# Designing a minibinder for Right origin-binding protein

The target is Right origin-binding protein from Serratia.

Target sequence: MFITKVIEELLAWVEESGFNEKLTVEMLSEKSGYSRGHIQKAFKDETGMTFGSYVRGRKLIRAAFMLKATNLSISDIIKALNFQSYQSFERAFRKQFRTSPMQYRKSKSWDVSSAIPLLFLDGIPEHRYVHLPKFFRRFRGWR

Starting binder sequence: DEREIVEIIKFQIKELAEIVNEKEAKKILPEIIKQSKASKESKKELIEFMKKIFKEKRERRKKQ

Modelled complex:
């Protein structure tokens, strides 16, 4: 009961962060007042995935939108979202979106609305005012 | 289904509001909503949602 509320508040905080700095389990621990072990377990129990996997997936979704909506270079996007390297970014992006970041950007239509929803159709993200466990179950199902 | 379409577009509105400025978003988002498969009624709801998101963003900027 109380822990579910805590996880919902942490998720809202993560969504508002902009992903421009590294987000860690230590930060979750500090904000919640729970130990790192407790908060990581609670996060996984409530969301169905580890904190690291959640953050990575969200950064990739944000990158997809940046590729379509801006003229930022892939290098700039990697820096803005605090990815470790181009190689790790490209590998993760291909796994999640089934295409390279460059090919994704080159698509002429505004297919971000059609391509991203297809990848996350059952797990279409809800923001802080909605039931996050349902979102994570659907998102996890696309792994 | 209609609920899923609306939720997808709401997510897109929120993401774009964090990535591009309000001027750029106002060029992109109405077209996304117009081209969607959402019903006419849902499209009106999405326009109002877009207005709400940018109102909240402006208020957040004033506090920073």
């Amino acid at each position: 009961m109380f822990i579910t509320k805590v996880i919902e508040e942490l998720l809202a905080w993560v969504e508002e962060s902009g992903f421009n700095e590294k987000l860690t389990v230590e930060m979750l621990s500090e904000k919640s007042g729970y130990s790192r072990g407790h908060i990581q377990k609670a996060f996984k129990d409530e969301t169905g995935m580890t904190f690291g996997s959640y953050v990575r997936g969200r950064k990739l979704i944000r990158a997809a939108f940046m590729l379509k909506a801006t003229n930022l270079s892939i290098s700039d996007i990697i820096k803005a979202l605090n990815f470790q390297s181009y190689q790790s970014f490209e590998r993760a992006f291909r796994k999640q979106f089934r295409t390279s970041p460059m090919q994704y950007r080159k698509s002429k239509s505004w297919d971000v609305s059609s391509a991203i929803p297809l990848l996350f159709l059952d797990g279409i993200p809800e923001h802080r005012y909605v039931h996050l466990p349902k979102f994570f179950r659907r998102f996890r199902g696309w792994r | 289904d209609e609920r899923e379409i609306v939720e997808i577009i709401k997510f897109q509105i929120k993401e774009l509001a964090e990535i591009v400025n309000e001027k750029e978003a106002k060029k992109i988002l109405p077209e996304i909503i117009k081209q969607s498969k959402a019903s006419k009624e849902s499209k009106k709801e999405l326009i109002e949602f877009m207005k709400k998101i940018f109102k909240e963003k402006r208020e957040r900027r004033k506090k920073q």

All structures and changes in binding described here are computed predictions, not measurements.

## The central face of binder helix 1

The first variant is R3K/F11L, and its predicted hold on the target is far looser. Binder R3 has no lasting contact, whereas F11 rests against target R58 and I61. The variant cannot be placed reliably, so its contacts are unknown, but leucine may cover that surface less fully than an aromatic ring. The starting design remains the best design so far, and each variant is built on it until one improves on it.

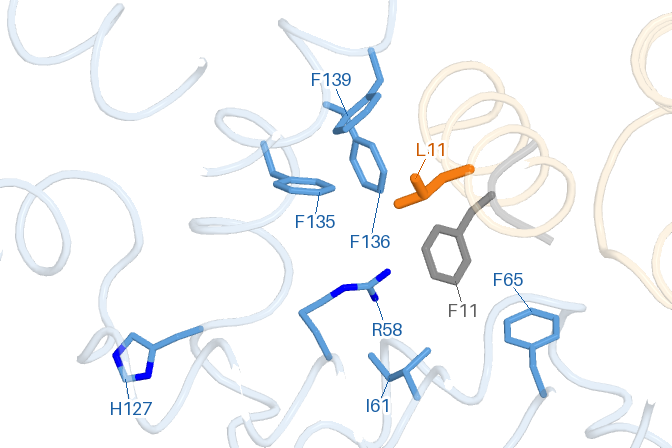
F11L near target R58, I61 and F65, with the old side chain in gray, the new one in orange and target residues in blue. The close-ups each come from a single predicted structure, whose polar contacts are dashed; a bond that most other predictions lack is treated as absent in the text.

K14S/E15A probably brings a large loss in predicted affinity. Binder K14 has no stable partner, but binder E15 forms salt bridges with target R58 and R62 and lies against R62 and F65. It also sits near a like charge, the target's own E15. No dependable complex emerges, plausibly because losing the salt bridges costs more than relieving that repulsion gains.

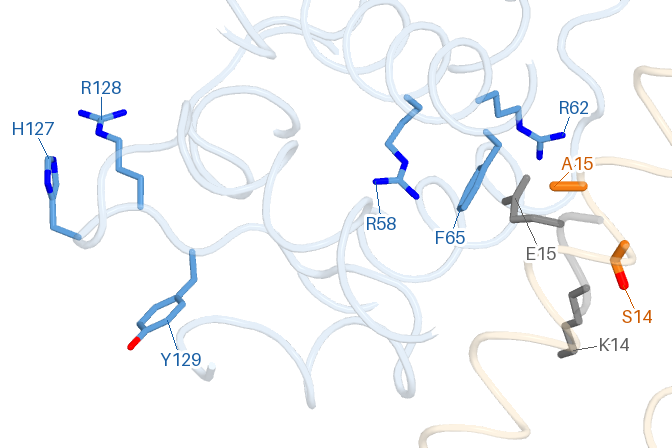
K14S/E15A with target R58, R62 and F65.

Set against the best design so far, F11S/K14N has far inferior modelled binding and an uncertain position on the target. Serine is small and polar, a poor replacement for the ring that meets target R58 and I61. Since binder K14 makes no regular contact, F11S is the likelier cause.

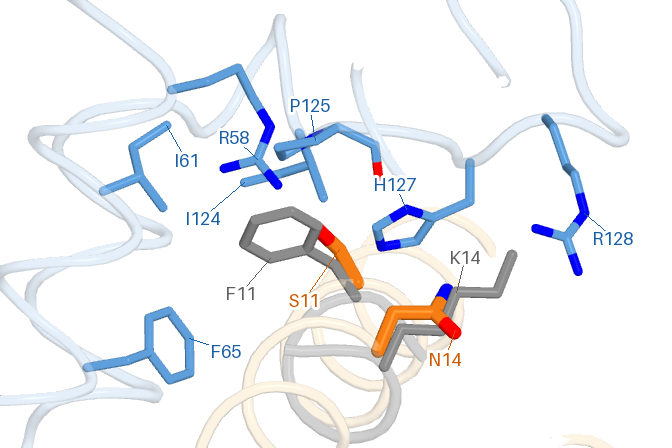
F11S/K14N laid onto the earlier design's pose, near target R58, I61 and F65.

F11V/I19F is predicted to make a much poorer binder, with no clear docking arrangement. Valine shrinks the side chain facing target R58 and I61, while phenylalanine adds bulk where binder I19 fits against target R62, F65 and M66. A gap, crowding or both could be responsible.

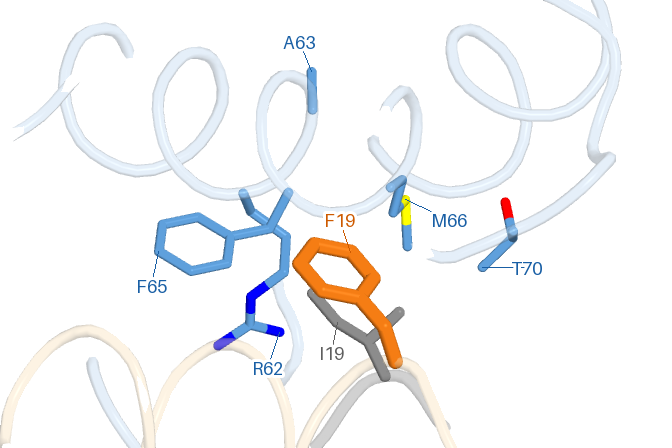
I19F laid onto the earlier design's pose, beside target R62, F65 and M66.

## Around target W110 and the arginines

With L16Y/I32V, the computed grip is far weaker. Binder L16 touches target F65 and W110, and binder I32 reaches W110 from helix 2. Tyrosine brings a larger ring and a hydroxyl into this hydrophobic patch, while valine has less reach than isoleucine. Either might spoil the fit, though the modelled complex is too uncertain to show how.

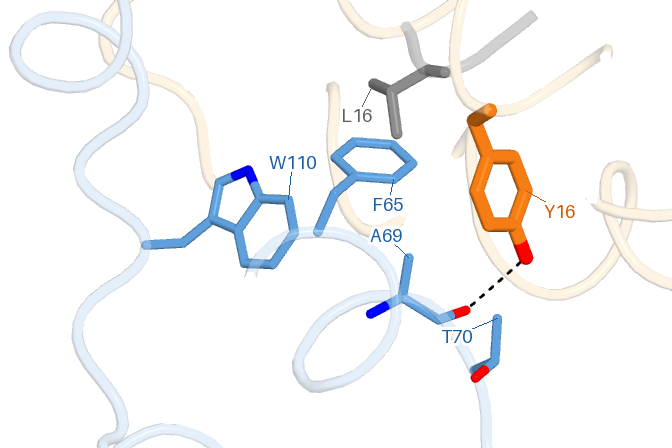
L16Y among target F65, A69, T70 and W110.

E4Q/K14V probably makes no real difference to predicted affinity and is not kept. The binder shifts, and its position 4 loses a glancing contact with target L121, while position 14 stays without a steady partner. This tolerance supports the inference that E15A and F11S drove the earlier losses, more than the K14 substitutions accompanying them.

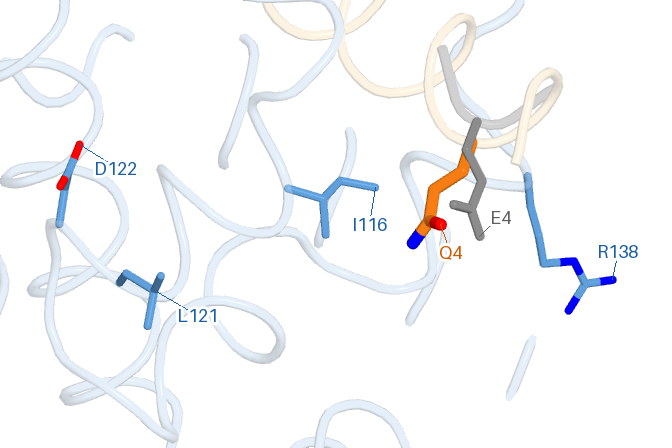
E4Q with target I116, L121 and D122.

When F11D/E18Q is compared with the best design so far, its predicted binding is far worse, and no trustworthy placement is found. Binder E18 only grazes target R62, so suspicion falls on F11D. An aspartate might seem a good partner for target R58, but it gives up the broad nonpolar surface that meets both that arginine and I61.

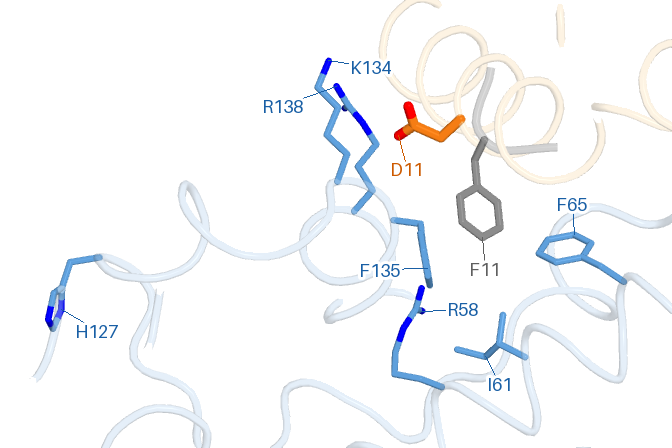
F11D near target R58, I61 and F65.

E15S/R60M is expected to leave the binder much weaker, and its orientation is unresolved. Binder R60, in helix 3, has no consistent contact to lose. Serine at binder position 15 is short and uncharged, so the missing salt bridges to target R58 and R62 are again a likely explanation.

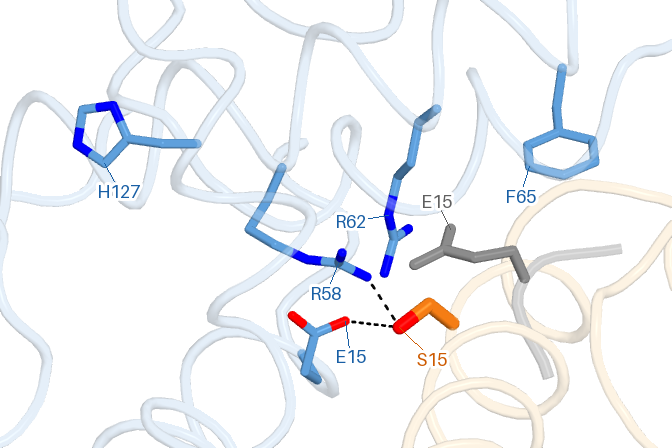
Binder E15S with target E15, R58, R62 and F65.

For I28Y/I32V, the effect is a much looser predicted hold, without a credible bound structure. Both isoleucines in binder helix 2 lean on target W110, and enlarging one while shortening the other may disrupt their fit around its ring. I32V also appeared alongside L16Y, but it is never tested alone, so its share is unknown.

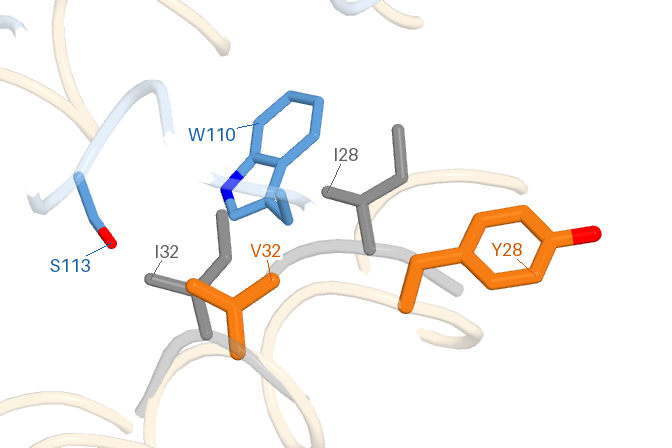
I28Y/I32V laid onto the earlier design's pose, with target W110 and S113.

D1S/Q12M looks like a gain in predicted affinity. Binder position 1 has no steady contact before or after. Binder Q12 touches target F65, whereas M12, in a shifted pose, also reaches W110. A flexible, nonpolar methionine plausibly suits these aromatic rings better than an amide does, although D1S may contribute. Both substitutions are carried forward in the new best design so far.

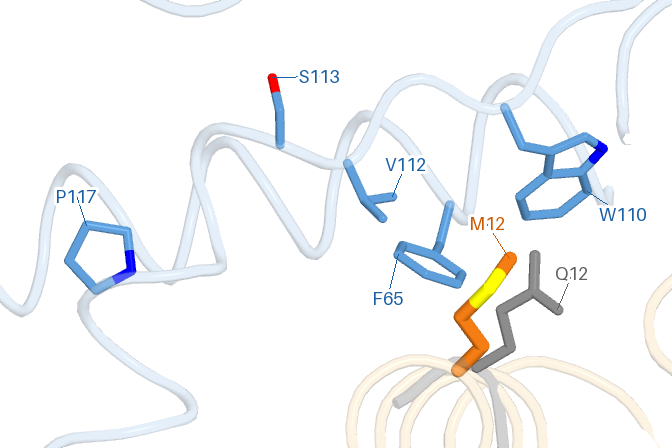
Q12M beside target F65, W110 and V112.

## Charged contacts and the rim of the interface

Set against this updated design, E15Y/E31I shows far inferior computed binding and cannot be positioned with confidence. Binder E31 does not normally engage the target. Tyrosine at binder position 15 could in principle pack against target F65, but it adds bulk and removes the charge that pairs with R58 and R62, which probably matters more.

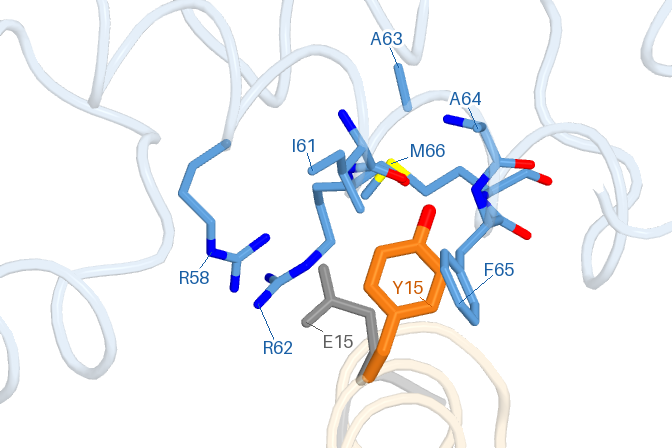
E15Y laid onto the earlier design's pose, near target R58, R62 and F65.

Q35E/S39N is predicted to leave binding about unchanged and is set aside. As the pose shifts, binder E35 brushes target S109 and W110, where Q35 had no steady contact, but binder L16 loses touch with W110. Binder position 39, in a loop, remains unengaged. The gained and lost contacts may roughly cancel.

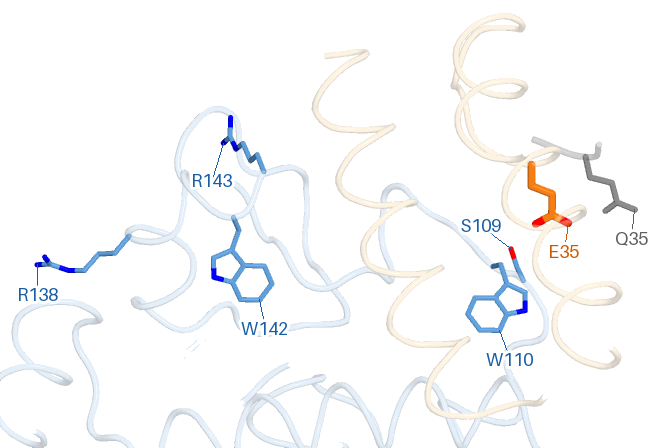
Q35E with target S109 and W110.

The next variant is E4M/I19V, and its modelled hold is tighter. Binder E4, which by now rests on target F120, gives way to a methionine against target F139, a more natural pairing for an aromatic ring. The smaller binder V19 keeps target F65 and M66 but releases R62.

The binder also shifts: I8 gains target V112, F11 gains target F136, and Q35 hydrogen-bonds to the backbone of target K108, while L16 loses target W110. The benefit may come partly from this resettling, and neither substitution can be credited alone. Both join D1S/Q12M in the best design so far.

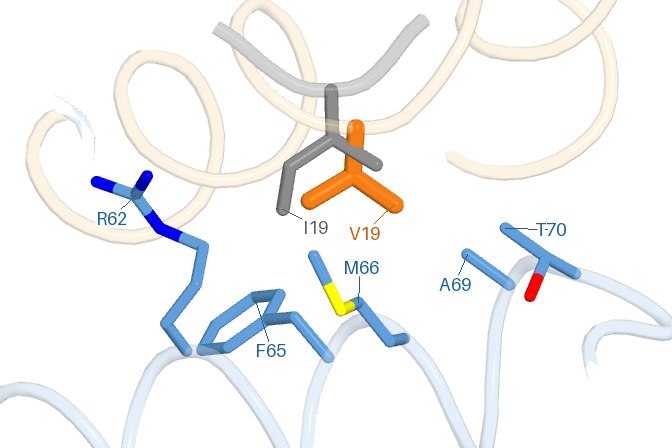
I19V beside target R62, F65 and M66.

## The surface around target F65 and A69

For E15K/I28R, the prediction points to a large loss in affinity, with no well-defined complex. Lysine puts a positive charge where binder E15 pairs with the positive target R58 and R62. Arginine puts another where binder I28 meets the largely nonpolar target A69 and W110. Repulsion and the cost of burying a charge are both plausible causes.

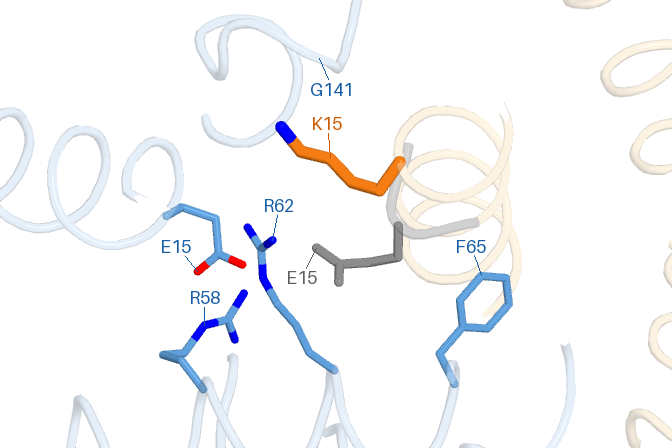
Binder E15K with target E15, R58, R62 and F65.

Compared with the best design so far, I5Q/V20F has much poorer predicted binding and an unreliable placement. Binder V20, in the loop after helix 1, sits against target A69, where a phenylalanine may not fit. Binder I5 has no persistent target contact, but replacing it could affect the binder's own fold.

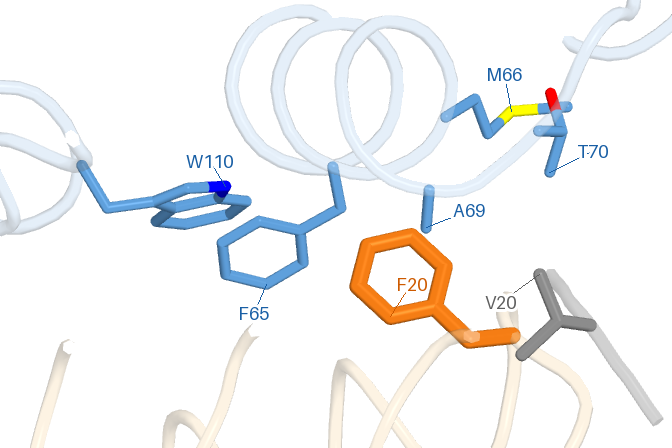
V20F near target M66, A69 and T70.

M12L/L16S is predicted to weaken the binder greatly, leaving its position in doubt. Binder M12 spans target F65 and W110, and binder L16 also covers F65. Branched leucine may not follow methionine's path, and serine removes most of the nonpolar surface at position 16. Their effects cannot be separated here.

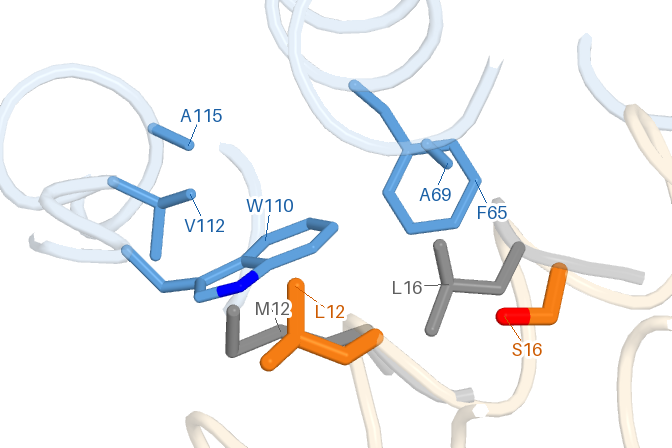
M12L/L16S with target F65, A69 and W110.

With E7Q/E15D, the computed hold is far looser, and the binder adopts a different pose. Binder E7 lies against target F135, F136 and F139, but Q7 keeps no steady contact. Binder D15 retains the salt bridges to target R58 and R62, and packs against R62 instead of F65. Keeping those charge pairs is therefore not enough. The shorter aspartate may pull the helix out of place, or the change at position 7 may be responsible.

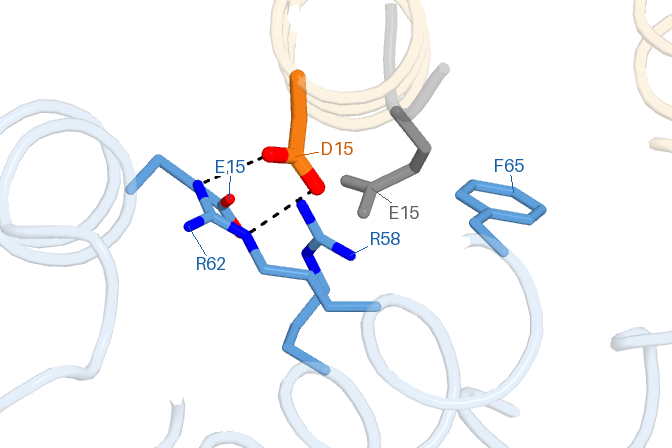
Binder E15D with target E15, R58, R62 and F65.

## The interface as a whole

The best design overall carries D1S/E4M/Q12M/I19V and is predicted to bind far better than the starting design.

Final binder sequence: SERMIVEIIKFMIKELAEVVNEKEAKKILPEIIKQSKASKESKKELIEFMKKIFKEKRERRKKQ

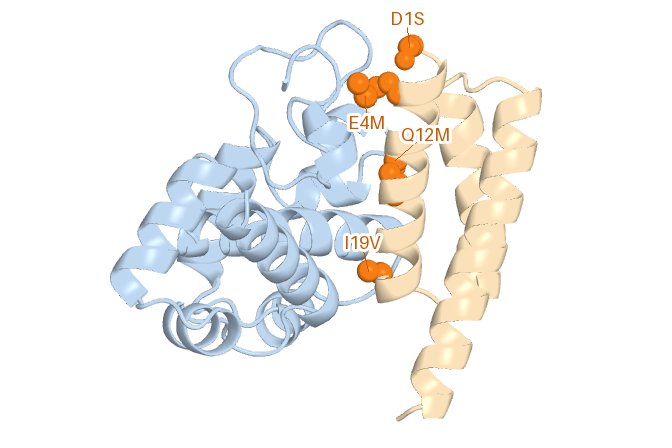
The final complex, with the target in pale blue, the binder in pale orange and side chains that differ from the start as orange spheres.

The predictions favor a binder whose helix 1 presents a phenylalanine at position 11, against target R58, I61, I116, P133 and F136, and a glutamate at position 15, paired with target R58 and R62. Every variant replacing either fares far worse, although each also carries another substitution.

Around these, they favor medium-sized nonpolar side chains: binder M12, L16 and V19 on target F65, binder V20 and I28 on target A69, and binder M12, I28 and I32 on target W110. At one edge, binder R3, M4, E7 and I8 meet the patch containing target F135, F136 and F139. At the other, binder Q35 hydrogen-bonds to the target backbone at K108 and W110.

The same predictions argue against smaller or polar residues at binder position 11, a neutral or positive residue at 15, and added aromatic bulk, charge or polarity among the nonpolar contacts. The predicted gains come from variants that keep F11 and E15 while replacing a polar side chain with methionine beside the target's aromatic rings.